The binder covered a patch of a protein-tyrosine-phosphatase from Bacteroidota, where several loops rich in polar and charged side chains lay between the faces of two helices.

Target sequence: MKESKIRLLFVCTINRMRSATAHTIFEEDNRFDVKSAGTSAHANNVLNDEMLKWADTIVVMEKSHRNFIQKNYREIYNSKKIICLYIKDEYDYMQPELIAILKERMDDILMKGLLS

The binder was an antibody Fv, with starting sequences: VH: QVQLQETGGGLVQPGGSMKISCVTSGFDIGFHFLSWVRQSPGKGLEWVAEIIYVVGRVTTYYAPSVKGRFTVSRDDSQNMVYLQMNNLRAEDTGIYYCAQPKSEHMSLRYWGQGTTVTVSS VL: DIVLTQTPLTLPVSPGQRATISCRASQSVEYFGKDLVNWYQQKPGQPPKLLVHATSKLQSGVPARFSGSGSGTDFTLTIHPVEPEDFATYYCQQAKDITLTFGGGTKLEIK

Structure prediction before any mutation:
Amino acid sequence: MKESKIRLLFVCTINRMRSATAHTIFEEDNRFDVKSAGTSAHANNVLNDEMLKWADTIVVMEKSHRNFIQKNYREIYNSKKIICLYIKDEYDYMQPELIAILKERMDDILMKGLLS
Amino acid sequence: QVQLQETGGGLVQPGGSMKISCVTSGFDIGFHFLSWVRQSPGKGLEWVAEIIYVVGRVTTYYAPSVKGRFTVSRDDSQNMVYLQMNNLRAEDTGIYYCAQPKSEHMSLRYWGQGTTVTVSS
Amino acid sequence: DIVLTQTPLTLPVSPGQRATISCRASQSVEYFGKDLVNWYQQKPGQPPKLLVHATSKLQSGVPARFSGSGSGTDFTLTIHPVEPEDFATYYCQQAKDITLTFGGGTKLEIK
């Protein structure tokens, strides 16, 4: 392996729709190692300190997810790159429109050199 | 068109067991999330259980009233979710719906027509 | 568990009038700026139908005469004007806790 992958952690509220879709579509991209989690106790994979420390870049879907990290993980918030995609809770898992928005916004971030 | 259909209800004695099913159609991905909600005469709606399969991980949740007695399982090859109900009690009597959450607010957008389970001597 | 208490249990109204249904939670259902309450309509012989999610957001295809409001522990579903097809039972539901819970229901009846 000639270059290490960028470690991405996708975060939304329950890790069932937005962050789970992001996980599914980007885990097949050889540029990335991907994890996903949710801020809620209802989450499929509940966000924790170990996941946050693992990430090179934390990608959240809404301001409320960033605020959750700020409130509950202050040291991580101050030291890690956190990018918000501003994708509303209006999509089903793997909905084509969600996939398109996720790809478009991640491509824009990558082109601007913001992923690491 | 999302469609959910419950089957397998009927009469069972207290202490008995029953397995009910939910077959899904019209959405390949929606099968990854399913909730069971029951409705008893005069008591209204009660969430019972949930099964989630996303990113290679299966997670299940149960209401306190059924935990340890009910088990949710899935058969992806048949687009089926099952609810195994053991040690049934009279208070388990009701119409059992399968429903699918749509949003992160756990709103249940899609519902089956329900199947009736009667626990009586 | 978070207990939801709906009032009234039965609400007689005439078509054209305003109906107001209350849902009170035993503890706050607020989660980082969002109140996690949903509302359902159920007609006899049918499954519940989602009307309102996230306290006040109408589902697609739900008429504008329905509105939801509230915060913290106190939530309201309002129907104005009531139409003949609105006579049904209405349930609130919270999603703050792992255990989802529903209100006991409010039956909207013709006066």

No binding was measured; every structure and outcome below is a computed prediction. Residues are numbered sequentially along each chain, not by an antibody scheme. Binder residues are marked heavy or light, and all others belong to the target.

## Design 1

Three swaps came together: heavy valine 55 to lysine, heavy proline 101 to histidine and light phenylalanine 32 to tyrosine. Heavy Val55 had packed against Ala20 and His23, heavy Pro101 had grazed Met17, and light Phe32 had rested on Phe68.

Compared with the starting design, its predicted binding was judged worse. No reliable pose emerged, so the cause was unclear, though a charged lysine may have suited the valine's nonpolar contact poorly.

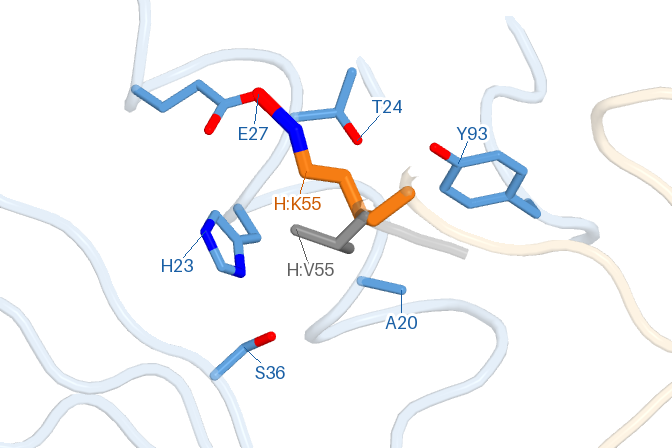
Heavy valine 55 to lysine near Ala20 and His23, with the old side chain gray, the new one orange and target residues blue. Throughout, dashed lines are the polar contacts of just the one model drawn; the text counts only contacts that most of the models share.

## Design 2

Heavy histidine 105 to asparagine was paired with light tyrosine 31 to phenylalanine. The histidine had brushed Asp89, while the tyrosine had packed on Thr13 and Ser40 and hydrogen-bonded to the backbone of Thr39 and Ser40.

With these swaps, binding was expected to weaken, and the starting design remained the running best. The complex could not be modelled confidently. Phenylalanine lacks the hydroxyl for those hydrogen bonds, a plausible but unisolated cause.

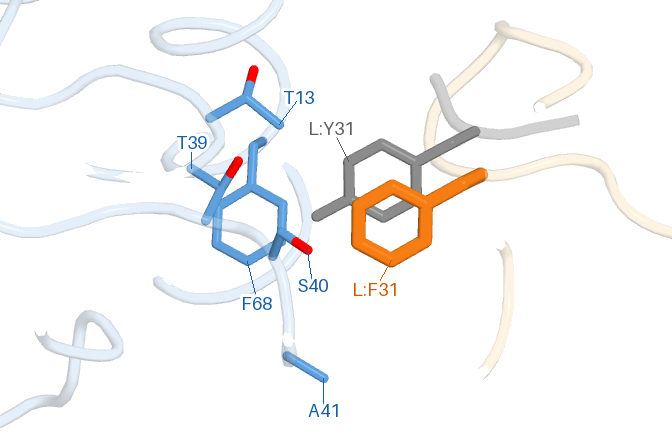
Light tyrosine 31 to phenylalanine beside Thr13, Thr39 and Ser40.

## Design 3

The swaps were heavy valine 55 to isoleucine, light phenylalanine 32 to tyrosine and light aspartate 97 to threonine. The old residues had contacted Ala20 and His23, Phe68, and His42, respectively.

Set against the running best, predicted binding was superior, and all three were kept. Heavy Ile55 retained the valine's partners. Light Tyr32 packed on Phe68 and Lys71 and hydrogen-bonded to Asn72, whereas light Thr97 lost the backbone bond to His42. The tyrosine's wider reach may have helped, although it had also appeared in design 1.

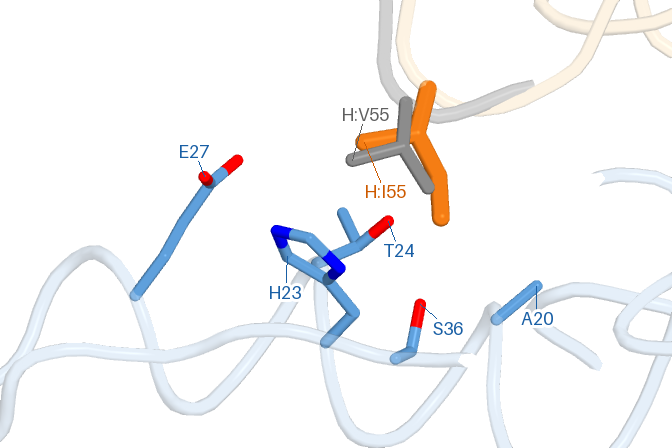
Heavy valine 55 to isoleucine beside Ala20 and His23.

## Design 4

Heavy isoleucine 52 to phenylalanine accompanied light tyrosine 31 to histidine. The isoleucine had lain against Arg16 and Asn44, and the tyrosine had bonded to the Thr39 backbone.

When both entered the running best, modelled binding improved, and they were carried forward. Heavy Phe52 kept the same partners, light His31 packed on and hydrogen-bonded to Thr39, and heavy Arg57 gained a bond to Asn44. A flat ring against arginine, or a compact polar ring beside threonine, could explain the gain.

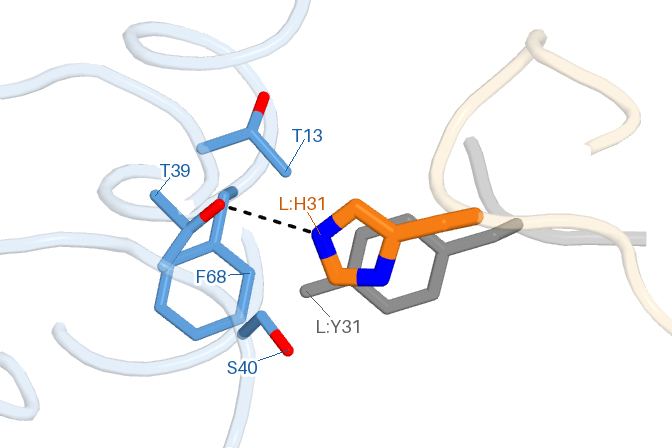
Light tyrosine 31 to histidine near Thr39 and Ser40.

## Design 5

The only swap was heavy arginine 57 to aspartate. The arginine had hydrogen-bonded to Asn44, including its backbone, and to Asn45.

The predicted consequence was a large loss, and the swap was dropped. Aspartate made no lasting contact. It is short and cannot donate hydrogen bonds, so it probably could not replace arginine's long reach to the asparagines.

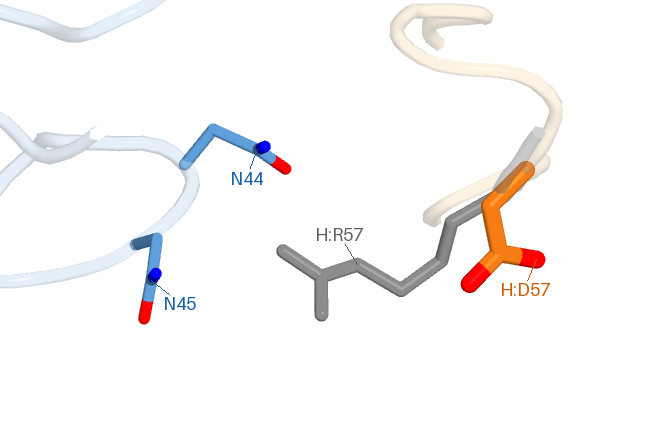
Heavy arginine 57 to aspartate beside Asn44 and Asn45.

## Design 6

This design combined heavy phenylalanine 27 to tyrosine, heavy isoleucine 55 to asparagine and light tyrosine 32 to glycine. Heavy Phe27 had made no steady contact. Heavy Ile55 had packed on Ala20 and His23, its backbone bonding to Tyr93, and light Tyr32 had engaged Phe68, Lys71 and Asn72.

Once these were made, the modelled interaction was undermined, and the running best stood. Heavy Tyr27 stayed out of contact, heavy Asn55 bonded to Thr24 and the Ala20 backbone, and light Gly32 only skimmed Ser64. The new hydrogen bonds apparently did not repay the packing lost on two helices.

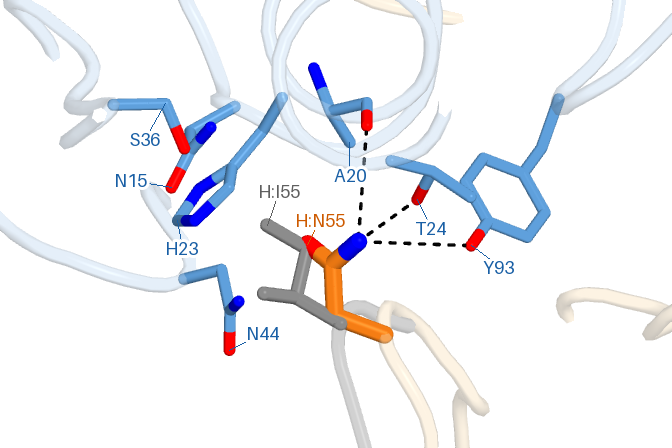
Heavy isoleucine 55 to asparagine near Ala20, His23 and Thr24.

## Design 7

Heavy valine 54 to phenylalanine was tested alone. The valine had nestled among Ala20, Asn44 and Tyr93.

Its predicted binding was judged far worse than that of the running best, which was retained. No trustworthy pose was found. Both residues are hydrophobic, so the ring was probably too large for this enclosed space.

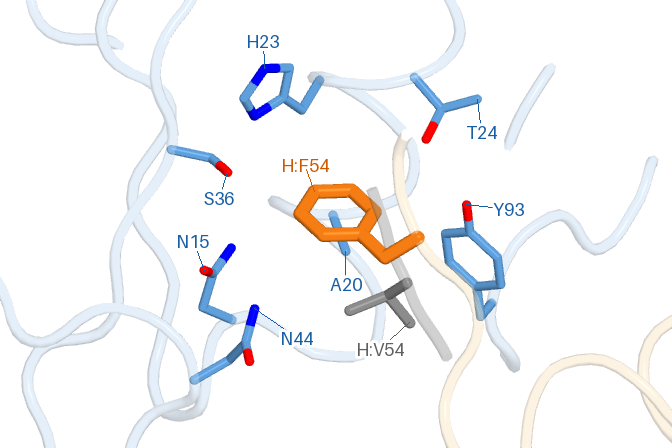
Heavy valine 54 to phenylalanine among Ala20, Asn44 and Tyr93.

## Design 8

The swaps were heavy phenylalanine 52 to aspartate, heavy glutamate 104 to leucine and light histidine 31 to glutamine. Heavy Phe52 had covered Arg16 and Asn44, and light His31 had held Thr39. Heavy Glu104 had packed against Cys12, Thr13, Ile14 and Asp89, hydrogen-bonded to Thr13 and formed a salt bridge with Arg18.

Binding was expected to weaken sharply, and none was kept. The model gave no dependable pose. Leucine cannot replace a carboxylate's salt bridge and hydrogen bonds, making it a natural suspect, but three contacts had changed at once.

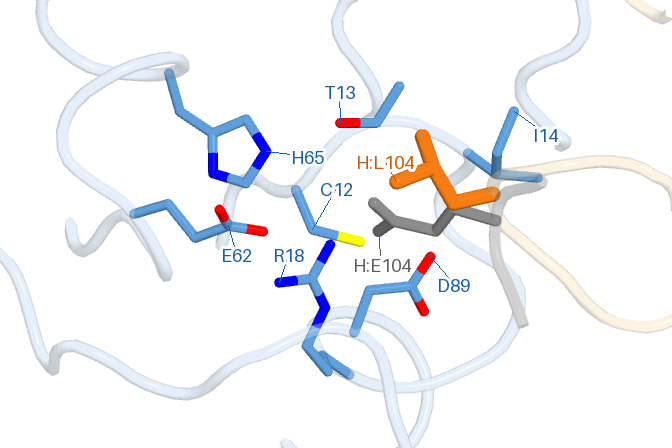
Heavy glutamate 104 to leucine near Cys12, Thr13 and Arg18.

## Design 9

Heavy glutamate 50 to tryptophan came with heavy arginine 57 to histidine. The glutamate had formed a salt bridge with Arg16, and the arginine had bonded to Asn44 and Asn45.

Predicted binding was far inferior to that of the running best, and both were discarded. The binder could not be placed with confidence. Tryptophan removed a complementary charge and added bulk, while histidine shortened the reach toward the asparagines; either could have mattered.

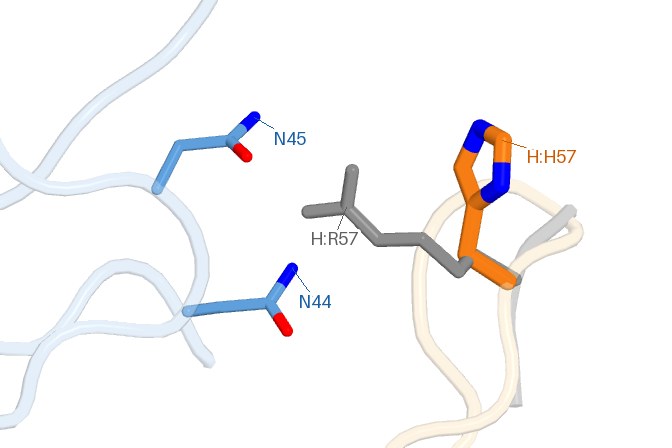
Heavy arginine 57 to histidine beside Asn44 and Asn45.

## Design 10

The single swap was heavy arginine 57 to isoleucine, at the residue bonded to Asn44 and Asn45.

Modelled binding declined, so arginine stayed. Like aspartate, isoleucine made no stable contact, suggesting again that the site favored a long hydrogen-bond donor. The milder penalty here hinted that aspartate's negative charge had carried an extra cost.

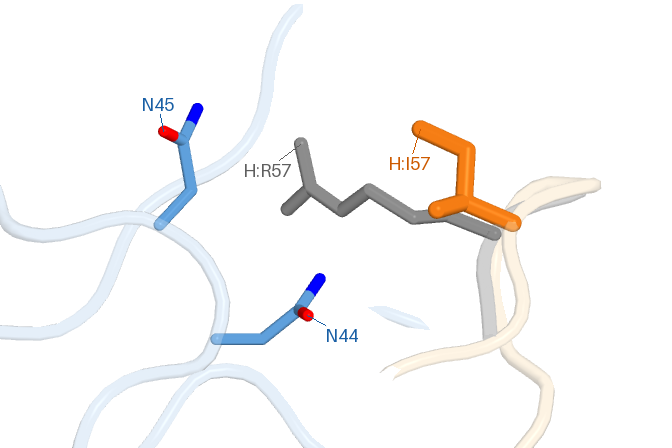
Heavy arginine 57 to isoleucine beside Asn44 and Asn45.

## Design 11

Light tyrosine 32 to methionine was made alone. The tyrosine had packed on Phe68 and Lys71 and bonded to Asn72.

The predicted result was a gain, giving a new running best. Methionine packed on Thr39, His65 and Phe68, its flexible chain perhaps fitting between loop and helix more closely than a ring. The Asn72 bond and two bonds from heavy Arg57 disappeared, so those particular bonds seemed dispensable.

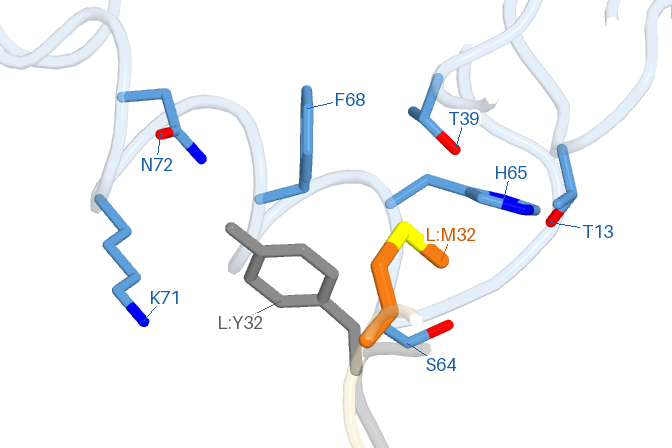
Light tyrosine 32 to methionine near Thr39, His65 and Phe68.

## Design 12

Four swaps were combined: heavy phenylalanine 31 to tyrosine, heavy glycine 56 to lysine, heavy serine 103 to tyrosine and light methionine 32 to tyrosine. The first two positions had lacked steady contacts. Heavy Ser103 had grazed Ile14, Met17 and Asp89, and light Met32 had packed on Thr39, His65 and Phe68.

The modelled interaction was strengthened, and all four were adopted. Heavy Lys56 formed a salt bridge with Glu27. Heavy Tyr103 lay across Glu90, Tyr91 and Asp92, with a backbone bond to Asp92. Heavy Tyr31 remained out of contact, and light Tyr32 resumed its earlier contacts. Since methionine had outperformed that tyrosine in isolation, the gain probably came from the heavy chain.

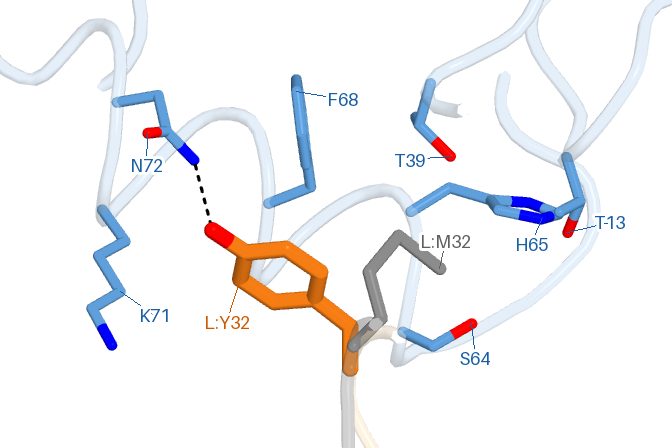
Light methionine 32 to tyrosine near Phe68, Lys71 and Asn72.

## Design 13

The swaps were heavy tyrosine 103 to glycine, heavy arginine 109 to alanine, light valine 29 to leucine and light valine 37 to leucine. Only the tyrosine had steadily touched the target, along Glu90 to Asp92.

Predicted binding was judged far worse, leaving the running best unchanged. Heavy Gly103 kept the backbone bond but lost the packing, and heavy Glu104 lost its bond to the Thr13 backbone. Glycine may have loosened the loop, though the other swaps, still out of contact, could have acted indirectly.

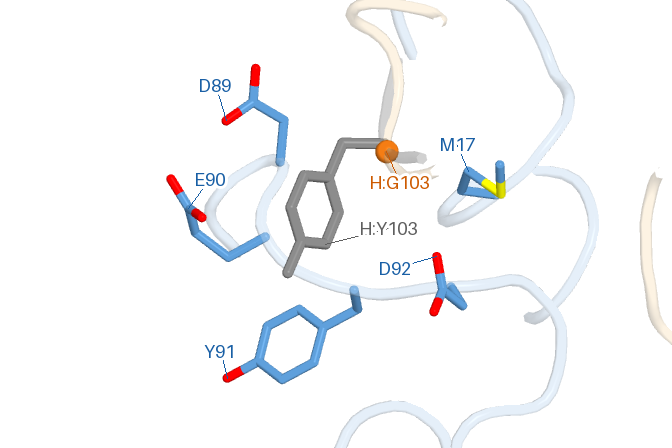
Heavy tyrosine 103 to glycine beside Glu90, Tyr91 and Asp92.

## Design 14

Heavy tyrosine 103 to glycine was joined by heavy phenylalanine 33 to leucine and light threonine 97 to serine. Heavy Tyr103 had covered Glu90 to Asp92, heavy Phe33 had packed on Arg16, Met17 and Tyr93, and light Thr97 had brushed His42.

Binding was expected to weaken greatly, and the set was dropped. Heavy Gly103 made only glancing contacts, heavy Leu33 kept just Arg16, and light Ser97 still brushed His42. Heavy Glu104 again lost its Thr13 backbone bond, suggesting that the tyrosine helped position its neighbor.

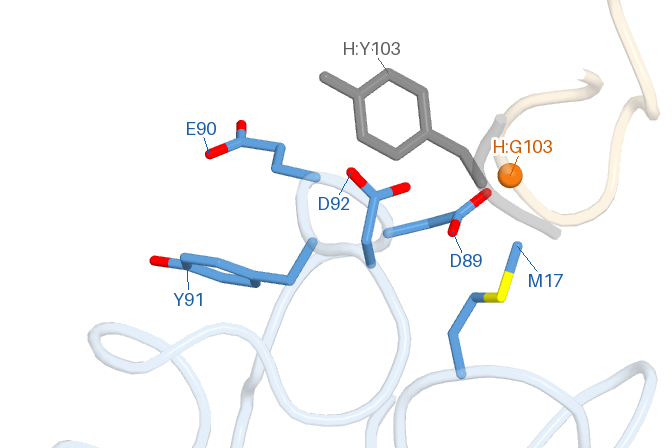
Heavy tyrosine 103 to glycine near Met17, Asp89 and Asp92.

## Design 15

The swaps were light leucine 36 to phenylalanine, light lysine 96 to tyrosine and light isoleucine 98 to asparagine. The leucine had lacked steady contact, the lysine had skimmed Ser40 and His42, and the isoleucine had packed on His42.

Predicted binding was superior, and this became the running best. Light Asn98 hydrogen-bonded to Arg16 and the His42 backbone, while light Phe36 and light Tyr96 touched the target only faintly. An amide plausibly suited this polar site, though it was never tested alone.

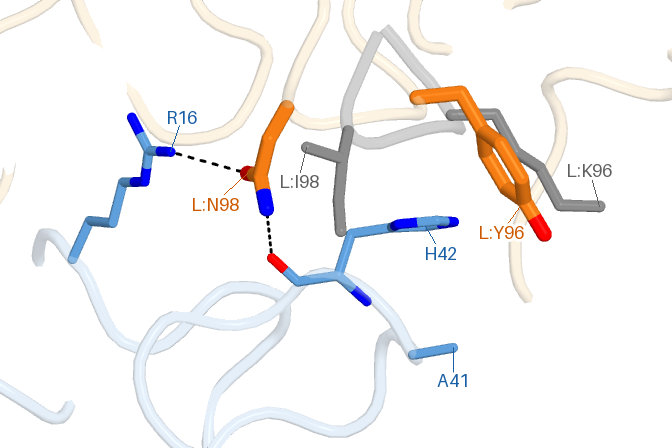
Light isoleucine 98 to asparagine and light lysine 96 to tyrosine near Arg16, Ala41 and His42.

## Design 16

Heavy isoleucine 55 to serine was paired with light threonine 97 to leucine. The isoleucine had packed on Ala20 and His23 and bonded through its backbone to Tyr93; the threonine had rested on His42.

Modelled binding declined steeply, and neither was kept. Heavy Ser55 made only faint contacts and light Leu97 no steady ones. The neighboring heavy Lys56 lost Glu27, and light Asn98 lost Arg16, so each swap may have unsettled its own loop.

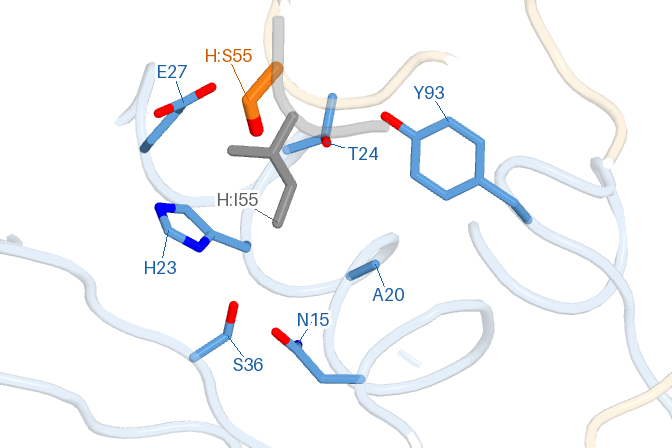
Heavy isoleucine 55 to serine near Ala20, His23 and Glu27.

## What the target favored

Design 15 was the overall best, with a confidently modelled interface and predicted binding far better than at the start.

Final sequences: VH: QVQLQETGGGLVQPGGSMKISCVTSGFDIGYHFLSWVRQSPGKGLEWVAEIFYVIKRVTTYYAPSVKGRFTVSRDDSQNMVYLQMNNLRAEDTGIYYCAQPKYEHMSLRYWGQGTTVTVSS VL: DIVLTQTPLTLPVSPGQRATISCRASQSVEHYGKDFVNWYQQKPGQPPKLLVHATSKLQSGVPARFSGSGSGTDFTLTIHPVEPEDFATYYCQQAYTNTLTFGGGTKLEIK

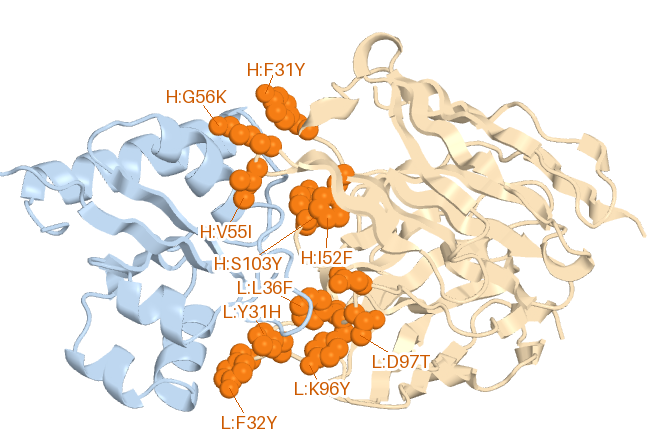
The final complex, with the target pale blue, the binder pale orange and side chains differing from the start as orange spheres.

The predictions favored complementary charges: heavy Glu104 at Arg18, heavy Glu50 at Arg16, heavy Lys56 at Glu27, heavy Lys102 at Asp92 and light Lys34 at Glu62. Polar loops suited hydrogen-bonding side chains, with heavy Arg57 at Asn44, light His31 at Thr39 and light Asn98 between Arg16 and His42.

Packing came from aromatic rings at heavy 33 and 52 against Arg16 and at heavy 103 along Glu90 to Asp92, from branched hydrophobic residues at heavy 54 and 55 near Tyr93 and Ala20, and from methionine or tyrosine at light 32 against Phe68.

Single swaps argued most clearly against a bulky ring at heavy 54 and against aspartate or isoleucine at heavy 57. Less directly, combined swaps disfavored polar residues at heavy 55, glycine at heavy 103 or light 32, and removal of the glutamates at heavy 50 and 104.